Researcher: The target is a ProQ/FINO family protein from an unclassified Ensifer: MRDRPSPTRAFKGSSGQVLAREKDVSRGAAINELLTRRIAVLPANVGDPIQPFALGLWKEIRCLLKPELSVSTLRKATGCYVYSRGYQLAMAQPGSVRYDINGLPVETVSDNDRLSAQIIHARLRTGSTRKTP

The starting design is a 64-residue minibinder: MSKKFEALWDAMGNLDYSGAKKAIKKMSKEEFEEFIKDNKGDPEFVKAAKILKRILEEEEEDEQ

What is the site like?

Modeller: It is mostly helical, with aromatic and aliphatic side chains among charged ones, and includes a loop from the target's Phe53 to Gly56. The starting design has no reliably predicted position on the target. All structures and binding effects here are computed estimates that experiments would have to confirm.

Researcher: The first candidate swaps the binder's Asp42 to Tyr, in a loop, and Glu58 to Phe, in helix 4. What happens?

Modeller: Computed binding stays level. Trading these acids for aromatic rings still yields no dependable placement, so the starting design remains the template, the base for further swaps.

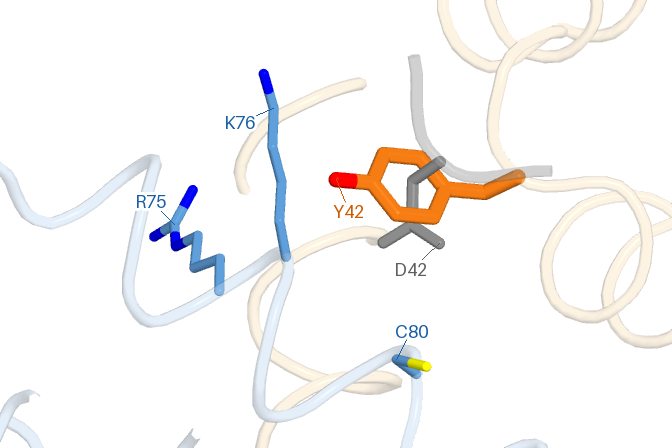
Asp42 to Tyr near the target's Arg75, Lys76 and Cys80, with the old side chain gray, the new one orange and target residues blue. Here and below, any dashes link polar atoms that lie close in one sampled model; the text goes by what most predictions agree on, which may be fewer bonds.

Researcher: What about Gly13 to Leu, in helix 1?

Modeller: Computed binding goes up, and this becomes the template. The binder now takes a defined position, with Leu13 against the target's Trp58, Arg75 and Thr78. Leucine probably supplies a nonpolar anchor where glycine has no side chain, and it may also steady the helix.

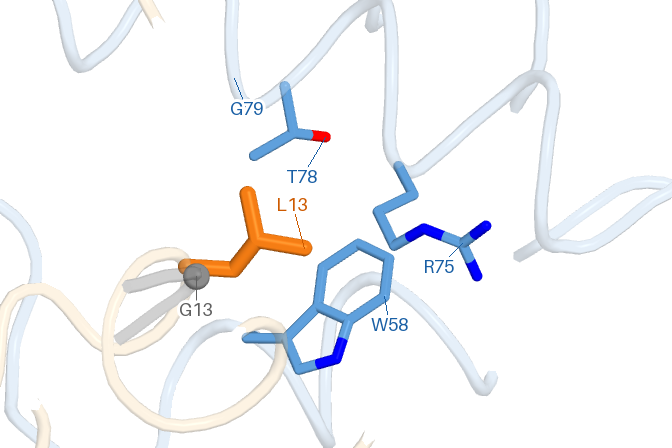
Gly13 to Leu with the target's Trp58, Arg75, Thr78 and Gly79.

Researcher: And Lys25 to Arg, in helix 2?

Modeller: Computed binding holds steady, so the template stays. The charge is conserved, and neither side chain makes lasting contact with the target.

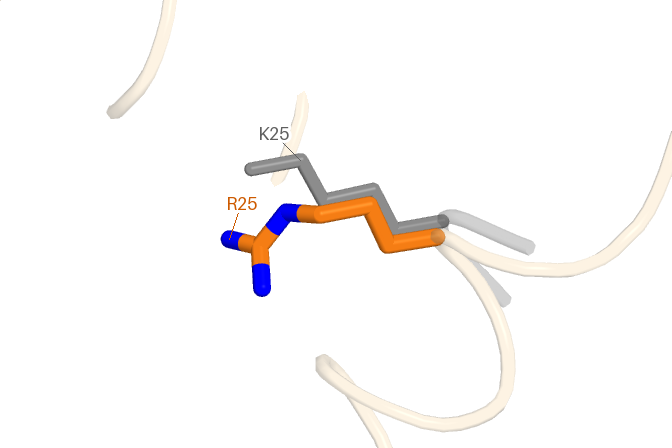
Lys25 to Arg, with no target residue close enough to draw.

Researcher: How does Ala48 to Gly, in helix 4, fare?

Modeller: It leaves computed binding about the same. Alanine rests against the target's Tyr83, while glycine only grazes it, so that methyl group seems to contribute little here. The template keeps alanine.

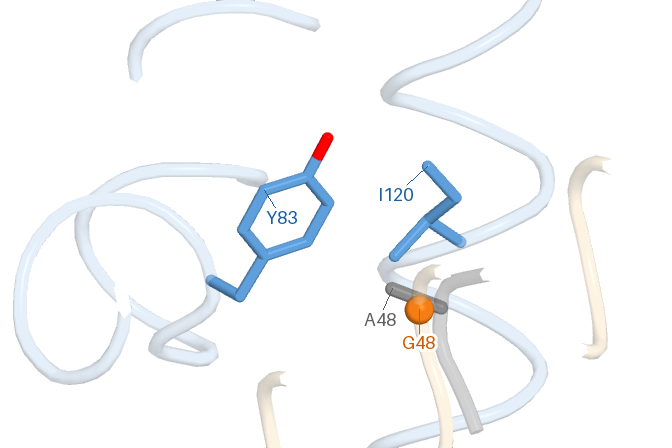
Ala48 to Gly beside the target's Tyr83 and Ile120.

Researcher: Suppose Met1 to Arg, at the N-terminus, comes with Asn14 to Asp, in helix 1?

Modeller: Computed binding goes up sharply, and both enter the template. Arg1 gives up methionine's faint contact with the target's Arg75. Asn14 hydrogen bonds to the target backbone at Gly56 and Trp58. Asp14 does too, adds the backbone of Leu57, and nestles against Leu55 and Gly56, while its own backbone bonds to the target's Arg98. A carboxylate suits backbone NH groups exposed at the start of a helix, making Asp14 the likelier cause, though the swaps are not separated.

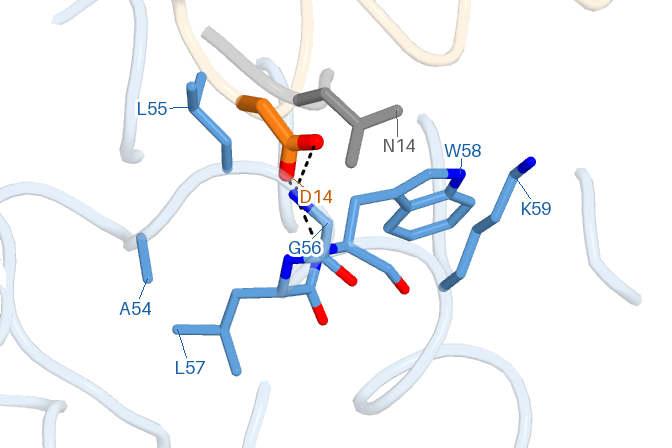
Asn14 to Asp with the target's Leu55, Gly56, Leu57 and Trp58.

Researcher: What comes of Leu13 to Trp with Tyr17 to Val, in helix 2?

Modeller: Computed binding goes down a long way, and neither is kept. Trp13 reaches the target's Phe53 and hydrogen bonds to Thr78, but leaves Arg75. The binder's Asp10 also loses hold of the target's Trp58, perhaps through crowding. Tyr17 spans the target's Tyr83, Asp113, Ser116, Ala117 and Ile120 and hydrogen bonds to Gln88, whereas the short valine retains only Ser116 and Ile120. Either swap could be responsible.

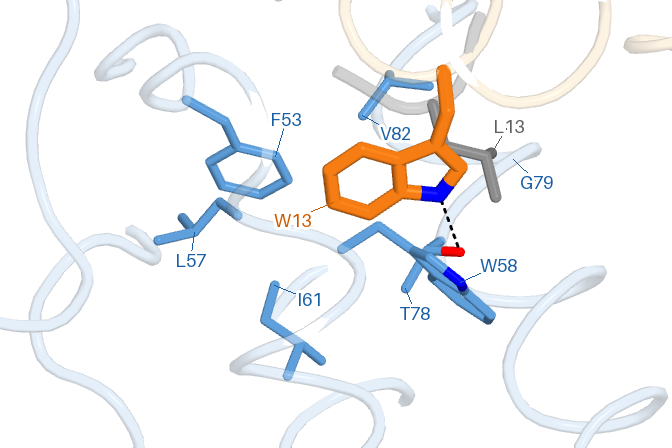
Leu13 to Trp among the target's Phe53, Trp58, Thr78 and Val82.

Researcher: And Phe45 to His, in helix 4?

Modeller: Computed binding goes down, so phenylalanine stays. Both rings lie against the target's Tyr83, and contacts alone don't explain the drop. The more polar histidine may be a poorer partner for that aromatic surface.

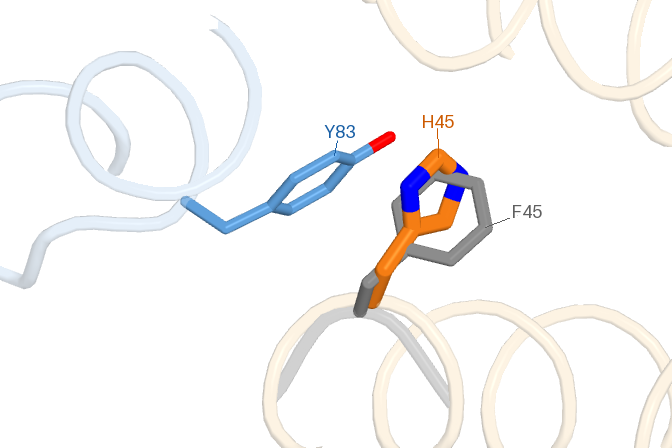
Phe45 to His beside the target's Tyr83.

Researcher: What does its neighbour, Glu44 to Asn, do?

Modeller: Computed binding goes up, giving a new template. Glutamate only brushes the target's Tyr83 and Leu124. Asparagine settles against both and hydrogen bonds to the Tyr83 backbone. Its shorter, neutral amide can donate a hydrogen bond as well as accept one, which plausibly suits this spot.

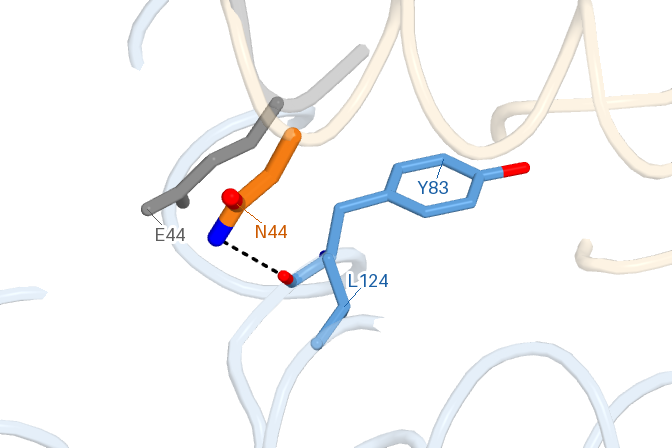
Glu44 to Asn with the target's Tyr83 and Leu124.

Researcher: What about Lys47 to Ile, further along that helix?

Modeller: There is no real change in computed binding, and the template stands. Either side chain leans on the target's Leu124, suggesting that lysine's hydrocarbon stem is enough. The binder's Asp10 loses its salt bridge to the target's Lys59, with no evident net cost.

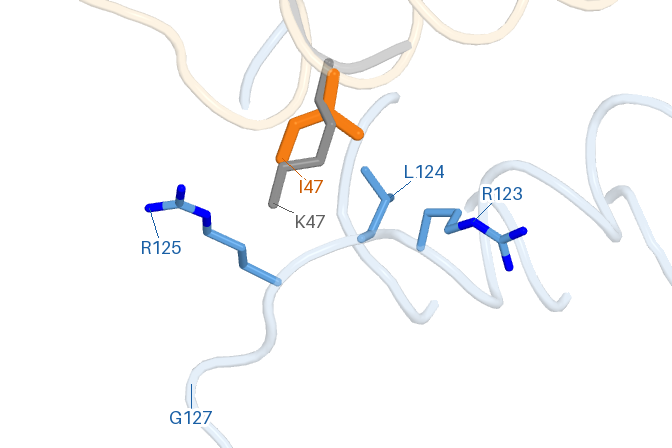
Lys47 to Ile near the target's Arg123 and Leu124.

Researcher: How about Ser18 to Glu, in helix 2, with Phe45 to Ser?

Modeller: Computed binding goes down steeply, and the pair is set aside. Glu18 touches the target's Asn112 without serine's hydrogen bond to it, though the binder's backbone still bonds to the target's Asp113. Ser45 merely skims the target's Gly79 and Tyr83. Losing nonpolar cover on Tyr83 would fit the histidine result, but the binder's Lys21 and Asp10 also lose polar links, and the blame cannot be divided.

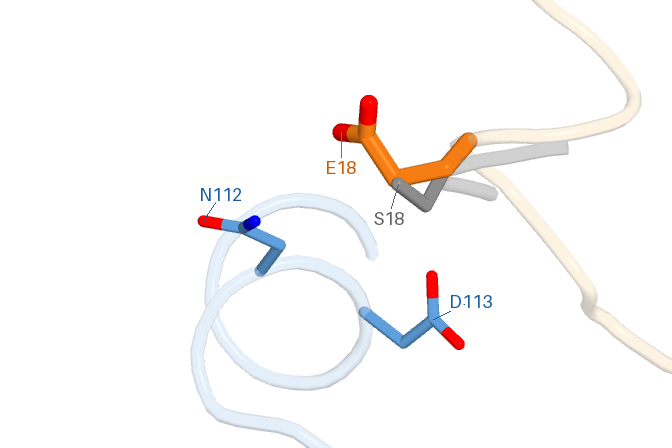
Ser18 to Glu beside the target's Asn112 and Asp113.

Researcher: And Leu13 to Glu?

Modeller: The result is a large fall in computed binding, so leucine remains. Glutamate still meets the target's Trp58 and hydrogen bonds to Thr78, but no longer fits snugly against Thr78 or Arg75. The binder's Asp14 and Ser18 lose hydrogen bonds too. Partly burying a charge probably costs more than the new bond returns.

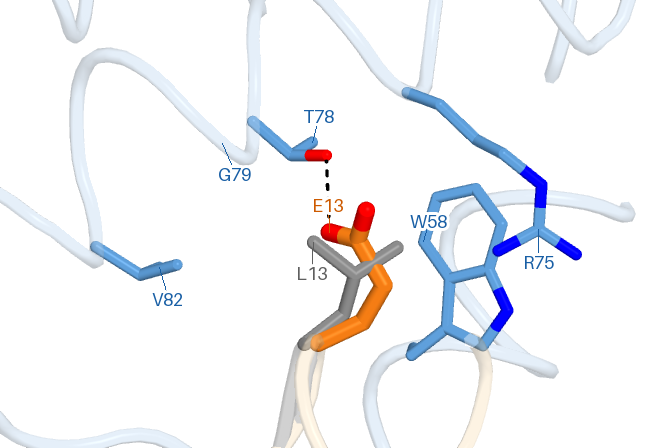
Leu13 to Glu with the target's Trp58, Arg75 and Thr78.

Researcher: What happens with Asp14 to Lys and Ile55 to Trp, in helix 4?

Modeller: Computed binding goes down heavily, and the template is unchanged. The binder no longer has a reliable placement. Lysine cannot accept aspartate's hydrogen bonds from the target backbone, and tryptophan may be too bulky where Ile55 meets the target's Ile119. Either could unseat it.

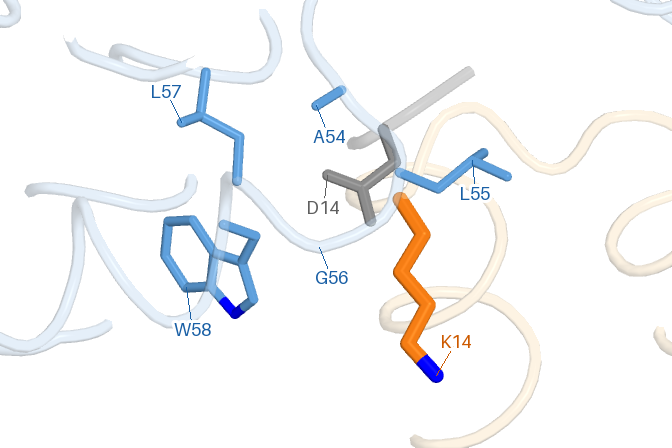
Asp14 to Lys by the target's Leu55, Gly56, Leu57 and Trp58.

Researcher: And Leu13 to Asn together with Asn44 to Leu?

Modeller: Computed binding drops markedly, so neither carries forward. Of leucine's partners on the target, Asn13 keeps only Trp58. Leu44 still touches the target's Tyr83, but loses Leu124 and the backbone hydrogen bond. New contacts elsewhere, including a salt bridge from the binder's Glu58 to the target's Arg123, do not compensate. Each position apparently prefers its previous chemistry, although their shares are unknown.

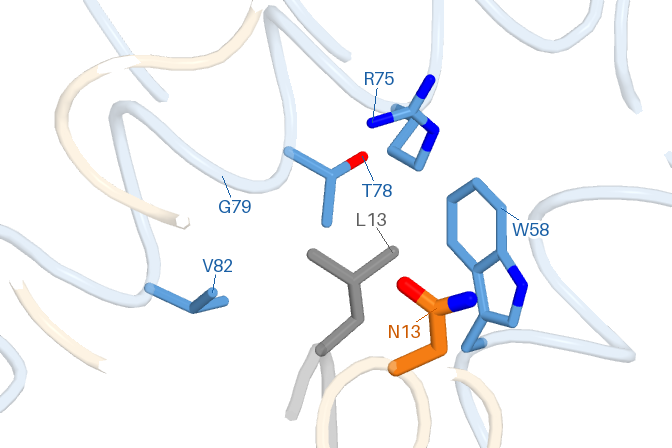
Leu13 to Asn among the target's Trp58, Arg75 and Thr78.

Researcher: What of Trp9 to Met, in helix 1, with Tyr17 to His?

Modeller: Computed binding goes down by a wide margin, and the template keeps both original residues. Met9 lies against the target's Arg75 as tryptophan does. His17 stays by the target's Asp113 and Ser116, but loses Tyr83, Ala117, Ile120 and the hydrogen bond to Gln88. As with valine, this suggests tyrosine's reach matters, though neither replacement appears alone.

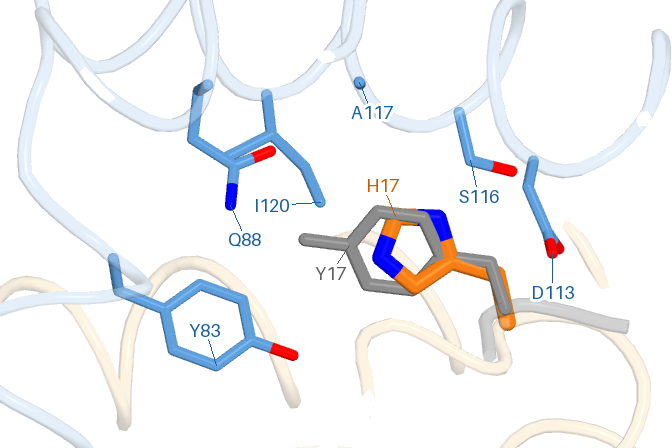
Tyr17 to His with the target's Tyr83, Gln88, Asp113, Ser116 and Ile120.

Researcher: How does Leu15 to Ala, in the loop after helix 1, do alongside Ser18 to Glu?

Modeller: Computed binding goes up, and both join the template. Ala15 gives up the target's Val82 and Tyr83 but keeps Tyr87, Met91 and a backbone bond to Arg98. Glu18 both touches and hydrogen bonds to the target's Asn112, despite the nearby like charge of Asp113. The binder's Asp14, Tyr17 and Ile51 gain contact with the target's Trp58, Met91 and Ile119 respectively, while Glu6 and Asp10 lose salt bridges. A smaller residue 15 may let its neighbours sit closer, but the credit belongs to the pair. Since Glu18 is tolerated here, Ser45 looks the likelier cause of the earlier fall.

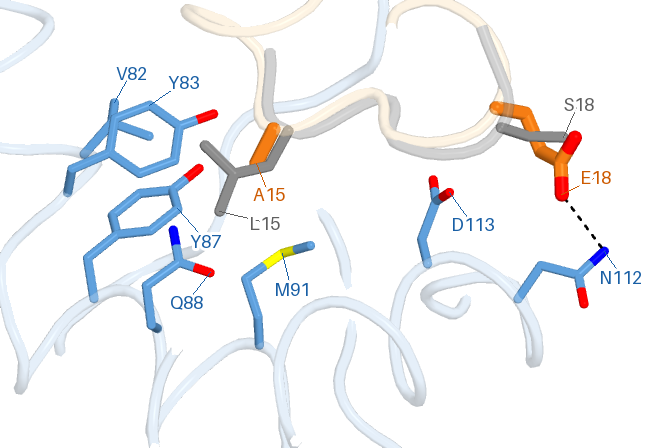
Leu15 to Ala and Ser18 to Glu with the target's Tyr87, Met91, Asn112 and Asp113.

Researcher: And Phe45 to Leu with Glu60 to Ile, both in helix 4?

Modeller: Computed binding is essentially unmoved, as is the template. Leucine covers the target's Tyr83 much as phenylalanine does, and neither residue at 60 engages the target steadily. Given histidine and serine, position 45 seems to need nonpolar bulk, with a ring optional.

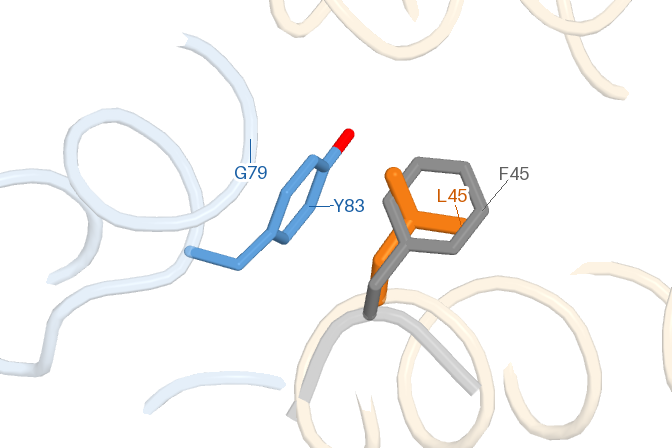
Phe45 to Leu near the target's Gly79 and Tyr83.

Researcher: What about Ile51 to Val with Arg54 to Pro, in the same helix?

Modeller: Computed binding goes down, and both are left out. Val51 retains isoleucine's contacts with the target's Ile119, Ile120 and Arg123. Pro54 removes a positive charge near that arginine, but proline tends to distort helices. That might explain why the binder's Ile55 leaves the target's Ser116, although the smaller valine could also contribute to the drop.

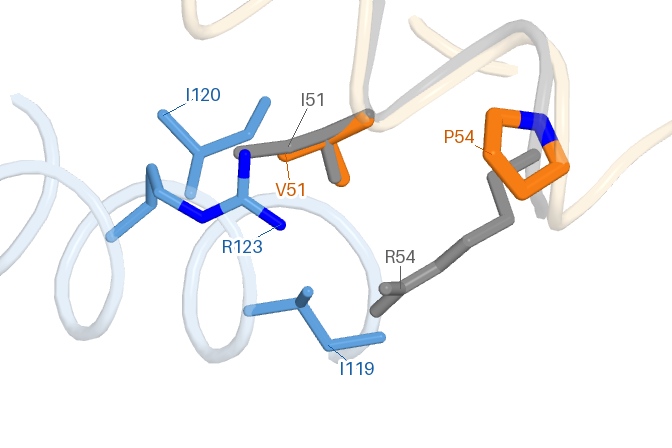
Ile51 to Val and Arg54 to Pro with the target's Ile119, Ile120 and Arg123.

Researcher: And Lys25 to Arg with Gly41 to Ser, in a loop?

Modeller: Computed binding shows no clear shift, so the template holds. Arg25 again finds no steady partner. Ser41 adds only a glancing touch on the target's Lys76, while the binder's Ile51 slips off the target's Ile119.

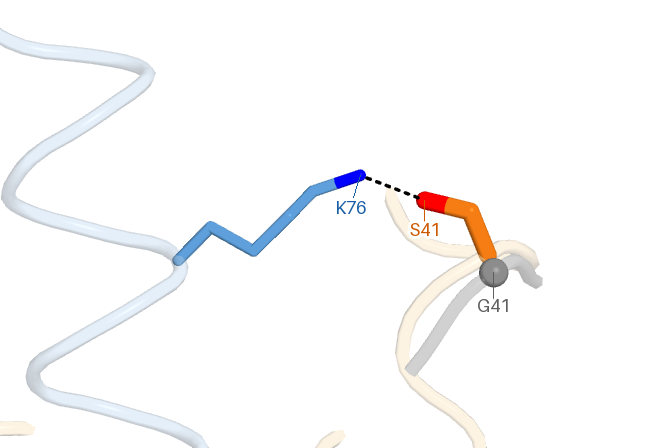
Gly41 to Ser near the target's Lys76.

Researcher: Which design comes out best overall?

Modeller: The template carrying Met1 to Arg, Gly13 to Leu, Asn14 to Asp, Leu15 to Ala, Ser18 to Glu and Glu44 to Asn. Its computed binding is far above the start, with a confidently predicted interface. Its sequence is: RSKKFEALWDAMLDADYEGAKKAIKKMSKEEFEEFIKDNKGDPNFVKAAKILKRILEEEEEDEQ

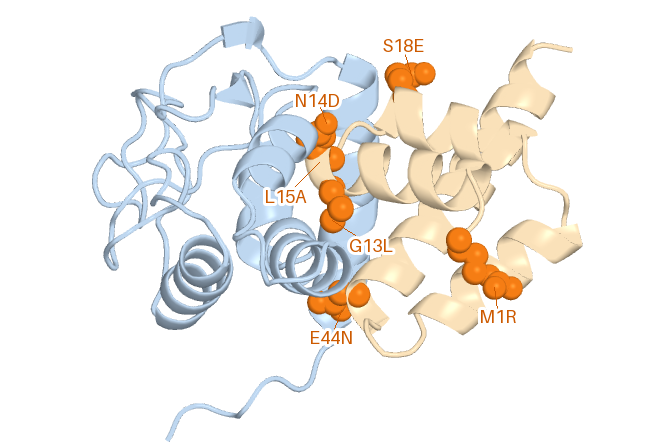
The final complex, with the target pale blue, the binder pale orange and side chains differing from the start as orange spheres.

Researcher: So what does this target want from a binder?

Modeller: The predictions favor leucine at binder position 13 against the target's Trp58, Arg75 and Thr78, and aspartate at 14 to meet the target backbone from Gly56 to Trp58. They favor tyrosine at 17, reaching across the target's Tyr83, Gln88 and Ile120, with alanine at 15 and glutamate at 18 as a pair. The target's Tyr83 is best served by a hydrogen-bonding asparagine at binder position 44 and a sizeable nonpolar residue at 45, while the binder's Ile51, Leu52 and Ile55 cover the target's Ile119 and Ile120.

They argue against polar residues at binder positions 13 and 45. With less certainty, because these swaps come in pairs, they also disfavor tryptophan at 13 or 55, lysine at 14, shorter residues at 17, leucine at 44 and proline within helix 4.